# Side-chain replacements in a minibinder for the biphenyl 2,3-dioxygenase beta subunit

The target is the biphenyl 2,3-dioxygenase beta subunit from Rhodococcus rhodnii.

Target sequence: MTAAGAGSVAPASAVPALPTPELLREIEERYYTEADLLDDREFAAWLDLLEDDLVYWMPLVRNVQSRQTGETTRQGEDMAWFDEDKSTLAKRVAQLRTGMHWSEEPVSRVSRLVTNVRIVGTEPASGEVTVRSKLLLYQNRQEDEVNLFVGKRFDTWRRRADGSFGLARREIRLDQNVLLAKSLTVFF

Starting minibinder: QPHRYTIDDLSDDAYRFFYNLFYFYYINELKDNGGDDGEVDPNDPEIKAKFDPYFKELMREKLSYLQ

The two are predicted to dock like this:
Amino acid sequence: MTAAGAGSVAPASAVPALPTPELLREIEERYYTEADLLDDREFAAWLDLLEDDLVYWMPLVRNVQSRQTGETTRQGEDMAWFDEDKSTLAKRVAQLRTGMHWSEEPVSRVSRLVTNVRIVGTEPASGEVTVRSKLLLYQNRQEDEVNLFVGKRFDTWRRRADGSFGLARREIRLDQNVLLAKSLTVFF
Amino acid sequence: QPHRYTIDDLSDDAYRFFYNLFYFYYINELKDNGGDDGEVDPNDPEIKAKFDPYFKELMREKLSYLQ
């Protein structure tokens, strides 16, 4: 297959100007791969899905619509529970390994259900795809503690030169009061 | 009247989680800025004693934002 003007191969690394069912399917498979890696504690492989310039941000959300009222709301200026880059996430992964090495407690059993995946924008020039999804995360800690986390994620996935997608931005908005959470040791 | 969150509103598990998370960041910051022999013992009670008021202020700021 030749592209107009050059005879180049199909642009496996490009994204279309408008969302397509094929792009959506590709993004969904990336989410399912990520969820499997995290659920199976394949954290090194999970870190490889992340772009070097990742923004991983879970803001404190006031019980108002300030982000919808035209007020300037920016990462870094708002209070956040997490405001991390890839290096910081790697340190958190290392922290979990240290705890597991020294703990006799059972490892948490976690299942991530990713649903309502919608492509809300594409940017062909940068190869970026903006995606909204819902997350339900089940965690069984020890034998009898169950935690449920439910929320929304607003992601930017970036097409890499090898054709795969890397995560460049994740904004997390849990639909529960994190002040009452028993544990936030999972990644969202 | 909006509830004014304080550090006492945290569950024990949430307190422990955020304490340990921000202590982890605090220790890593100390290691990054520690110079030639920047060994940092995470179990050093003097480091923890300096962290405790810092943690409480950090959480007060975050909770004030929530109202």

All structures and binding outcomes here are computational predictions, not experimental measurements.

## Leu21Val

Per the model, Leu21Val in the binder's first helix probably impairs recognition of the target. Leu21 rests against the target's Phe82, whereas the valine variant cannot be placed reliably. The shorter side chain may fall short of the aromatic ring. The starting design remains the baseline, the best design so far, on which each variant is built.

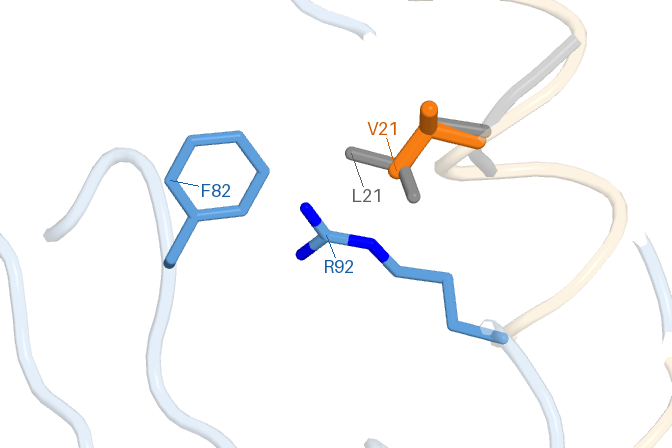
Leu21Val, with the old side chain in gray, the new one in orange, and target residues Phe82 and Arg92 in blue. The close-ups each come from a single predicted structure, whose polar contacts are dashed; some don't hold up in repeat predictions, and the text doesn't count them.

## Lys62Glu

The Lys62Glu variant, altered in the second helix, shows poorer predicted binding. Lys62 lies along the target's Leu60, Met79 and Trp81 and hydrogen-bonds to the backbone of its Ala80. With glutamate, no dependable binding arrangement emerges, plausibly because a carboxylate cannot donate that bond.

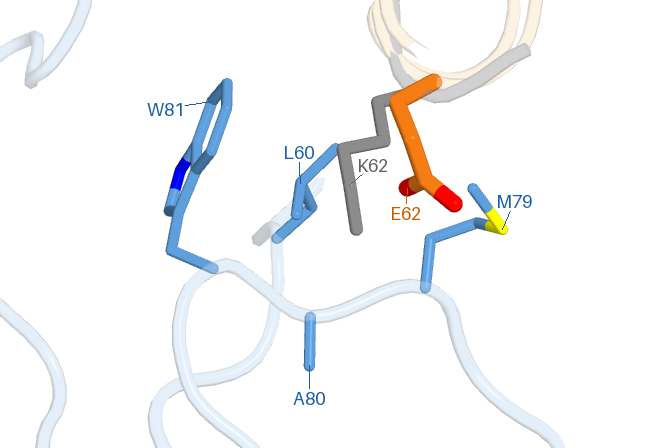
Lys62Glu, laid onto the earlier design's pose, with target Leu60, Met79, Ala80 and Trp81.

## Glu61Asp

In silico, the Glu61Asp variant's affinity is on par with the baseline. Either acid only grazes the target's Met79 from the second helix, so shortening the side chain seems to cost little. The baseline keeps glutamate.

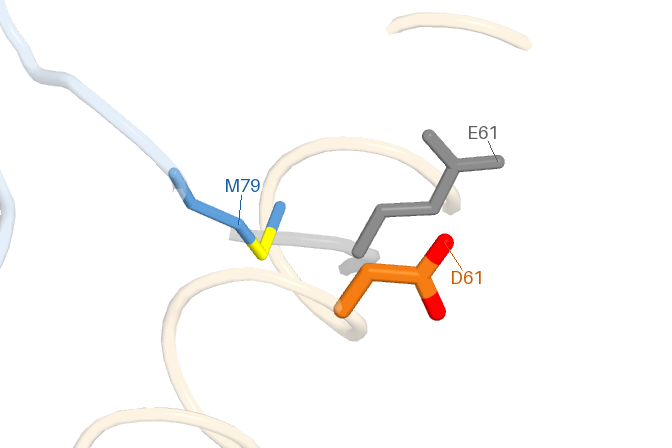
Glu61Asp beside the target's Met79.

## Leu66Ile

For binding to the target, Leu66Ile is predicted to be inconsequential. In this loop near the binder's C-terminus, both isomers contact the target's Leu60 and Leu179, suggesting that this hydrophobic patch tolerates a change in branching. Leucine stays.

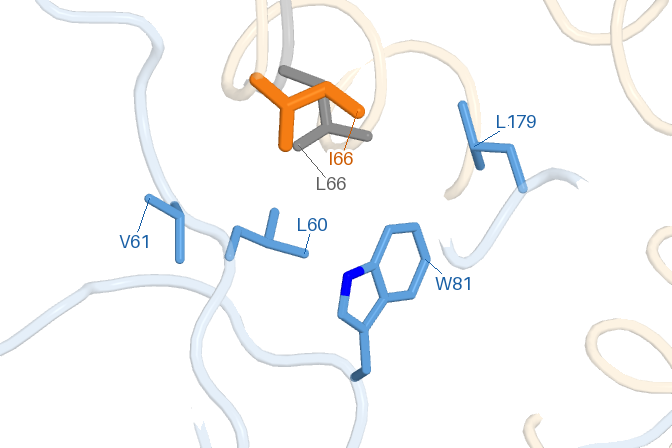
Leu66Ile with target Leu60, Val61, Trp81 and Leu179.

## Tyr25Thr

The short version for Tyr25Thr: binding is expected to worsen. From the first helix, Tyr25 hydrogen-bonds to the target's Glu84 and leans on both that residue and Thr88. The threonine variant's placement is uncertain. Threonine also has a hydroxyl, but presumably lacks the reach and surface that the ring provides.

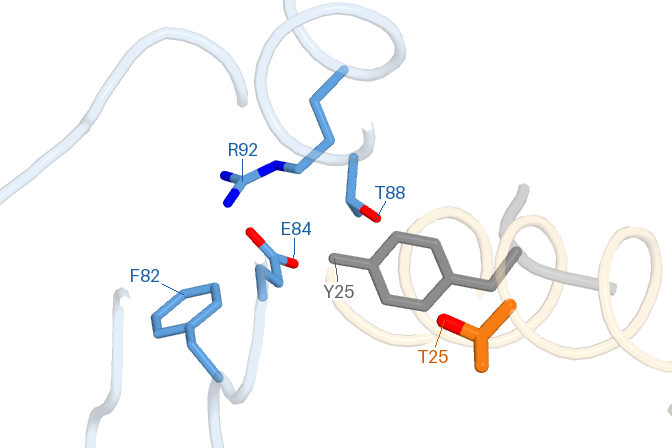
Tyr25Thr with target Phe82, Glu84, Thr88 and Arg92.

## Lys62Leu

According to the model, Lys62Leu probably weakens recognition of the target. Leucine could in principle mimic lysine's hydrocarbon contacts with the target's Leu60, Met79 and Trp81, but it cannot hydrogen-bond to the Ala80 backbone. No convincing complex emerges, which suggests that hydrophobicity alone is insufficient here.

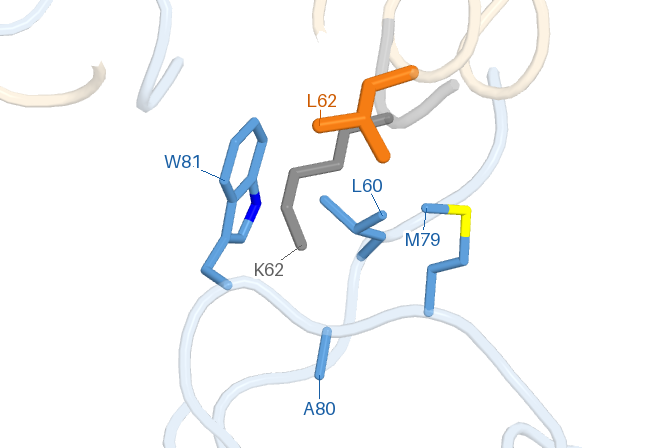
Lys62Leu among target residues Leu60, Met79, Ala80 and Trp81.

## Tyr65Asp

The Tyr65Asp variant shows poorer computed binding. Tyr65, at the end of the second helix, lies against the target's Leu60, Arg62 and Met79. With aspartate, the model cannot settle how the binder sits. A small charged group is probably a poor cover for leucine and methionine, even with an arginine nearby.

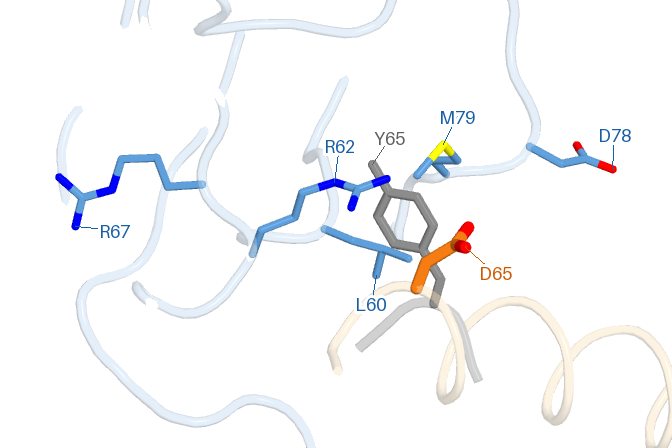
Tyr65Asp with target Leu60, Arg62, Arg67, Asp78 and Met79.

## Phe18Ile

In silico, the Phe18Ile variant's affinity declines relative to the baseline. Phe18, in the first helix, nestles against the target's Trp81 and Leu184, and its replacement leaves the binding mode in doubt. Isoleucine is also hydrophobic, so the size or flat face of the ring may be what matters.

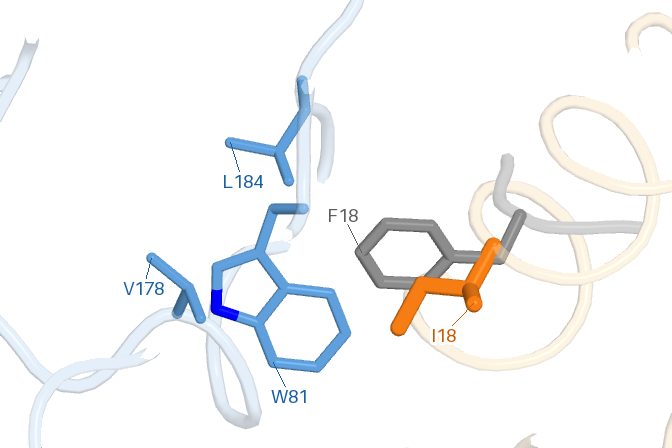
Phe18Ile beside target Trp81, Val178 and Leu184.

## Leu66Met

For modeled binding, Leu66Met makes no appreciable difference. Methionine keeps the contacts with the target's Leu60 and Leu179 and also reaches its Trp81, while the binder's Tyr65 gains hydrogen bonds to target Arg62 and Asp78. Extra contacts need not mean a better design, and this replacement is not carried forward.

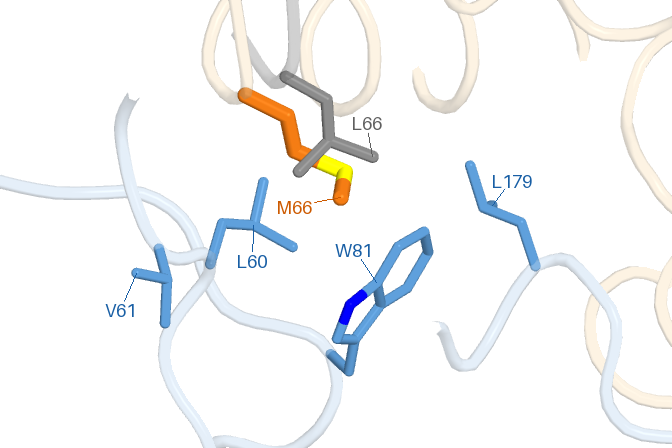
Leu66Met with target Leu60, Val61, Trp81 and Leu179.

## Phe24Ile

The short version for Phe24Ile: much better predicted binding. Both side chains reach from the first helix to the target's Lys91, Arg92 and Gln95. The new contacts arise nearby, where binder Leu21 now meets target Arg92 and binder Asn28 hydrogen-bonds to target Thr88.

One reading is that the smaller side chain lets the binder's helix settle better against this helical stretch of the target. A replacement can thus matter without changing its own partners. This variant becomes the baseline.

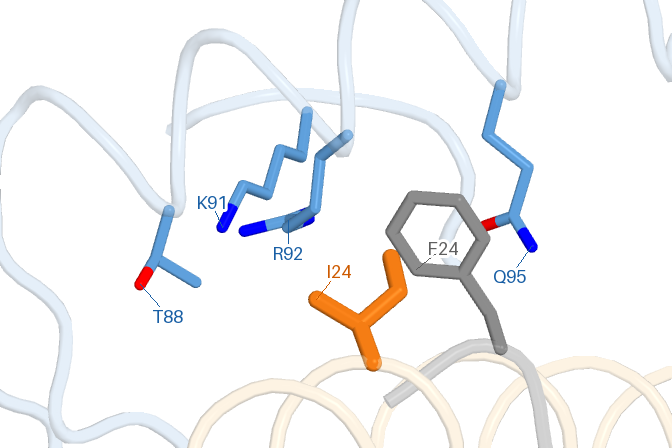
Phe24Ile with target Thr88, Lys91, Arg92 and Gln95.

## Asp13Ile

Per the model, Asp13Ile probably impairs recognition of the target. In the current baseline, Asp13 of the first helix forms a salt bridge with the target's Arg141, although it also sits near the like-charged Glu145. Isoleucine instead touches the target's Lys182. Losing the bridge apparently outweighs any relief from repulsion, and aspartate stays.

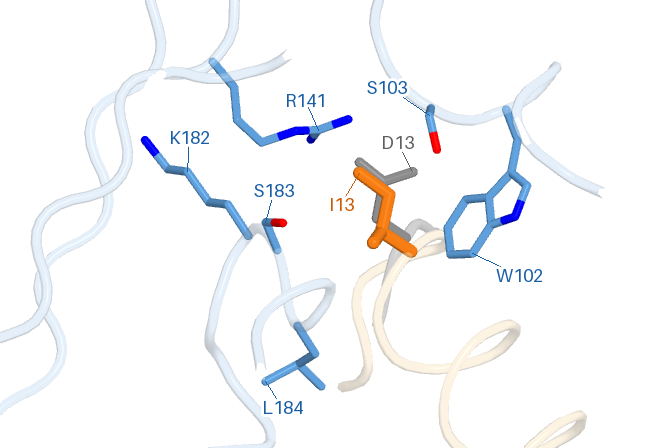
Asp13Ile with target residues including Arg141, Lys182 and Leu184.

## Phe22Tyr

The Phe22Tyr variant shows better predicted binding. Phe22, in the first helix, only brushes the target's Trp81, whereas tyrosine hydrogen-bonds to that residue's backbone. The added hydroxyl seems to put a marginal position to work, even though binder Met59 loses its contact with the same tryptophan. Tyr22 joins Ile24 in the baseline.

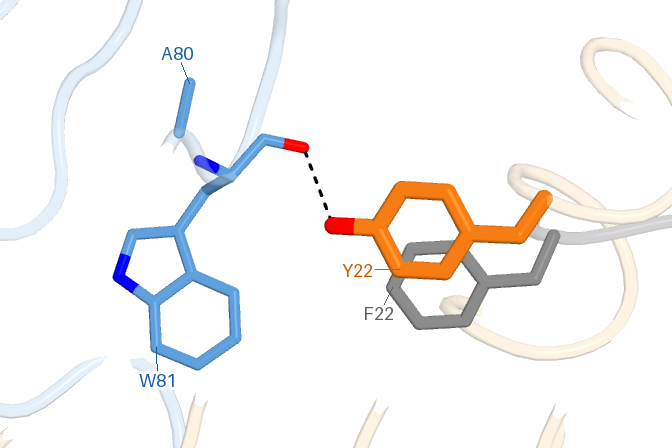
Phe22Tyr beside target Ala80 and Trp81.

## Asp13Pro

The Asp13Pro variant's computed affinity falls below that of the baseline. Proline retains a contact with the target's Lys182 but gives up the salt bridge to its Arg141, and binder Tyr25 loses its hydrogen bond to target Glu84. As with isoleucine, the missing charge is a likely cause, and proline may also disturb the helix.

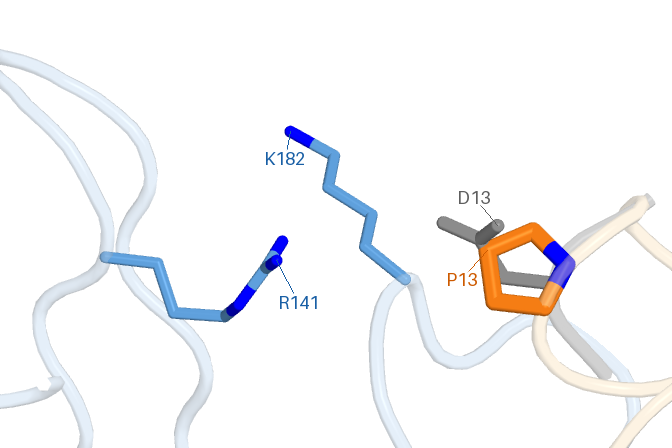
Asp13Pro with target Arg141 and Lys182.

## Lys62Ile

For binding to the target, Lys62Ile is predicted to be very harmful. Isoleucine touches the target's Leu60, Met79 and Trp81, but the hydrogen bond to its Ala80 backbone is gone.

Other contacts shift too. Binder Tyr25 loses its bond to target Glu84, binder Leu66 leaves target Leu60, and binder Tyr5 moves from target Leu179 to Leu180. New contacts from binder Phe18 and Ile24, to target Leu179 and Gln95 respectively, do not compensate. Glutamate, leucine and isoleucine all lack lysine's terminal amine, which points to that donor as the important feature.

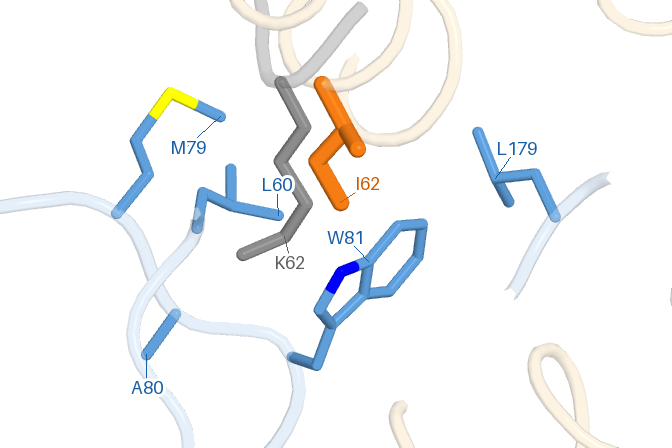
Lys62Ile with target Leu60, Met79, Ala80, Trp81 and Leu179.

## Leu21Asp

In short, Leu21Asp is expected to bind far worse. Leu21 now contacts both Phe82 and Arg92 of the target, and the aspartate variant yields no trustworthy complex. An acid might seem a natural partner for arginine, but it sacrifices hydrophobic surface and may bury a charge beside the aromatic ring. Together with valine, it suggests that this site needs both reach and nonpolar character.

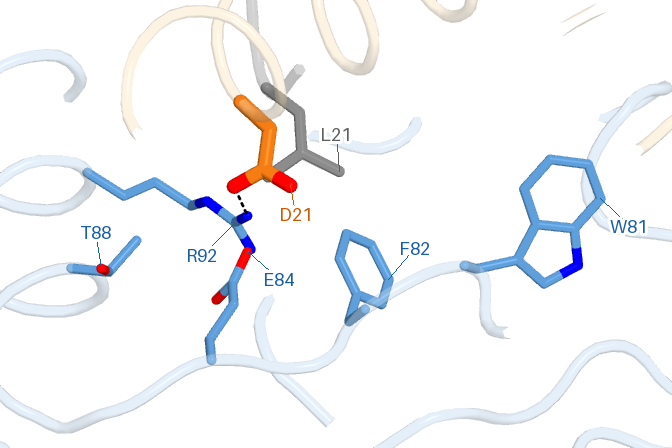
Leu21Asp with target Trp81, Phe82, Glu84, Thr88 and Arg92.

## Ala14Gln

According to the model, Ala14Gln probably enhances recognition of the target. Ala14, in the first helix, scarcely reaches the target's Leu179, Ala181 and Leu184. Glutamine hydrogen-bonds to the backbones of target Leu179 and Ala181 and rests against Lys182, so its longer, amide-tipped side chain appears to bridge a gap.

Elsewhere, binder Phe17, Glu61 and Leu66 gain contacts with target Thr185, Met79 and Asn177, respectively, while binder Leu63 parts from target Leu179 and binder Leu66 from target Leu60. Gln14 enters the baseline.

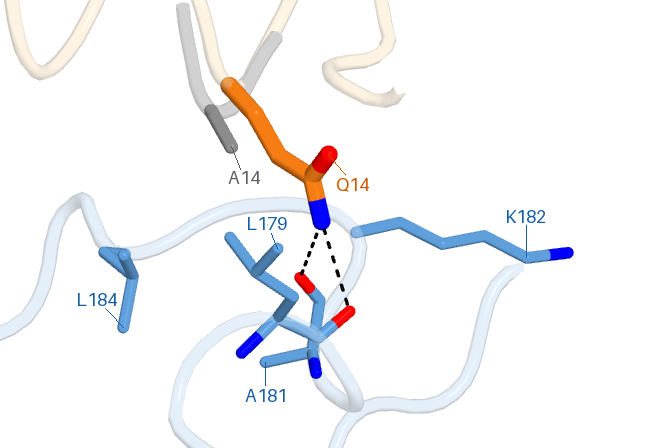
Ala14Gln with target Leu179, Ala181, Lys182 and Leu184.

## Tyr25Asp

The Tyr25Asp variant shows poorer modeled binding. In this baseline, Tyr25 hydrogen-bonds to the target's Glu84 and to the backbone of its Asp83, and lies against its Glu84 and Thr88. Aspartate makes no lasting contact, and binder Asn28 loses its bond to target Thr88. Like threonine, aspartate is probably too short, and its charge may also be unwelcome near these acidic residues. Tyrosine stays.

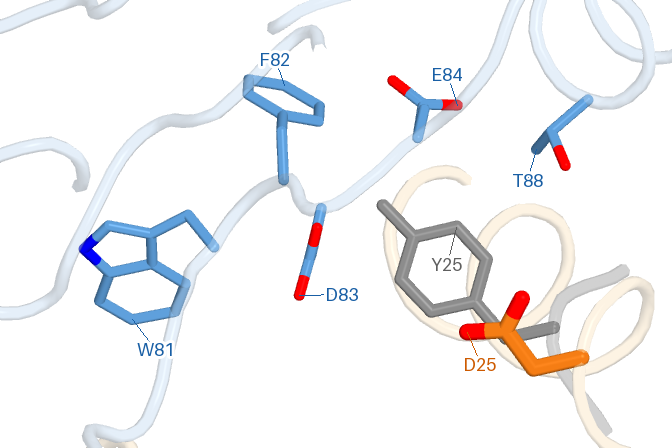
Tyr25Asp with target Trp81, Phe82, Asp83, Glu84 and Thr88.

## The design with Ala14Gln, Phe22Tyr and Phe24Ile

The best design carries these three replacements. It is predicted to bind far better than the starting minibinder, and its interface is modeled with confidence.

Final sequence: QPHRYTIDDLSDDQYRFFYNLYYIYYINELKDNGGDDGEVDPNDPEIKAKFDPYFKELMREKLSYLQ

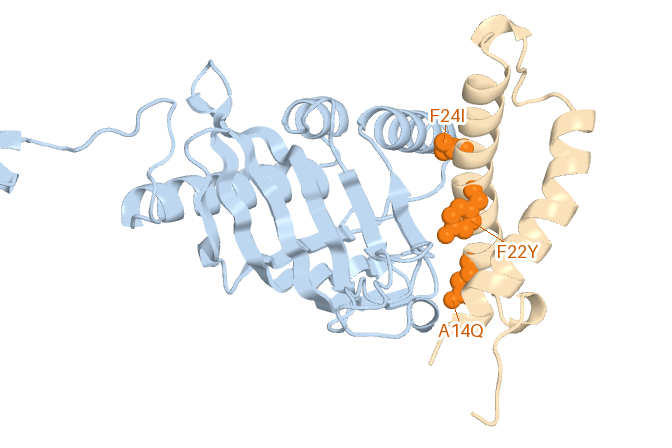
The whole final complex, with the target in pale blue, the binder in pale orange, and side chains that differ from the start as orange spheres.

## What this target wants from a binder

The predictions favor a hydrophobic face on the first helix, with Phe18 against the target's Trp81 and Leu184, and Leu21 against its Phe82 and Arg92. Binder Phe17 shares this face but is not tested by any variant. At binder position 24, facing target Lys91, Arg92 and Gln95, isoleucine is strongly preferred to the bulkier phenylalanine.

Around that face, the model favors side chains long enough to hydrogen-bond to the target's backbone: Gln14 to target Leu179 and Ala181, Tyr22 to target Trp81, Tyr25 to target Asp83, and Lys62 to target Ala80. Tyr25 also bonds to the target's Glu84, and an acid at binder position 13 suits its Arg141. Binder positions 61 and 66 tolerate the conservative replacements tried, without predicted gain.

The predictions argue against removing the rings at binder positions 18, 25 and 65, shortening or charging Leu21, making Asp13 nonpolar, or exchanging Lys62 for a side chain that cannot donate a hydrogen bond.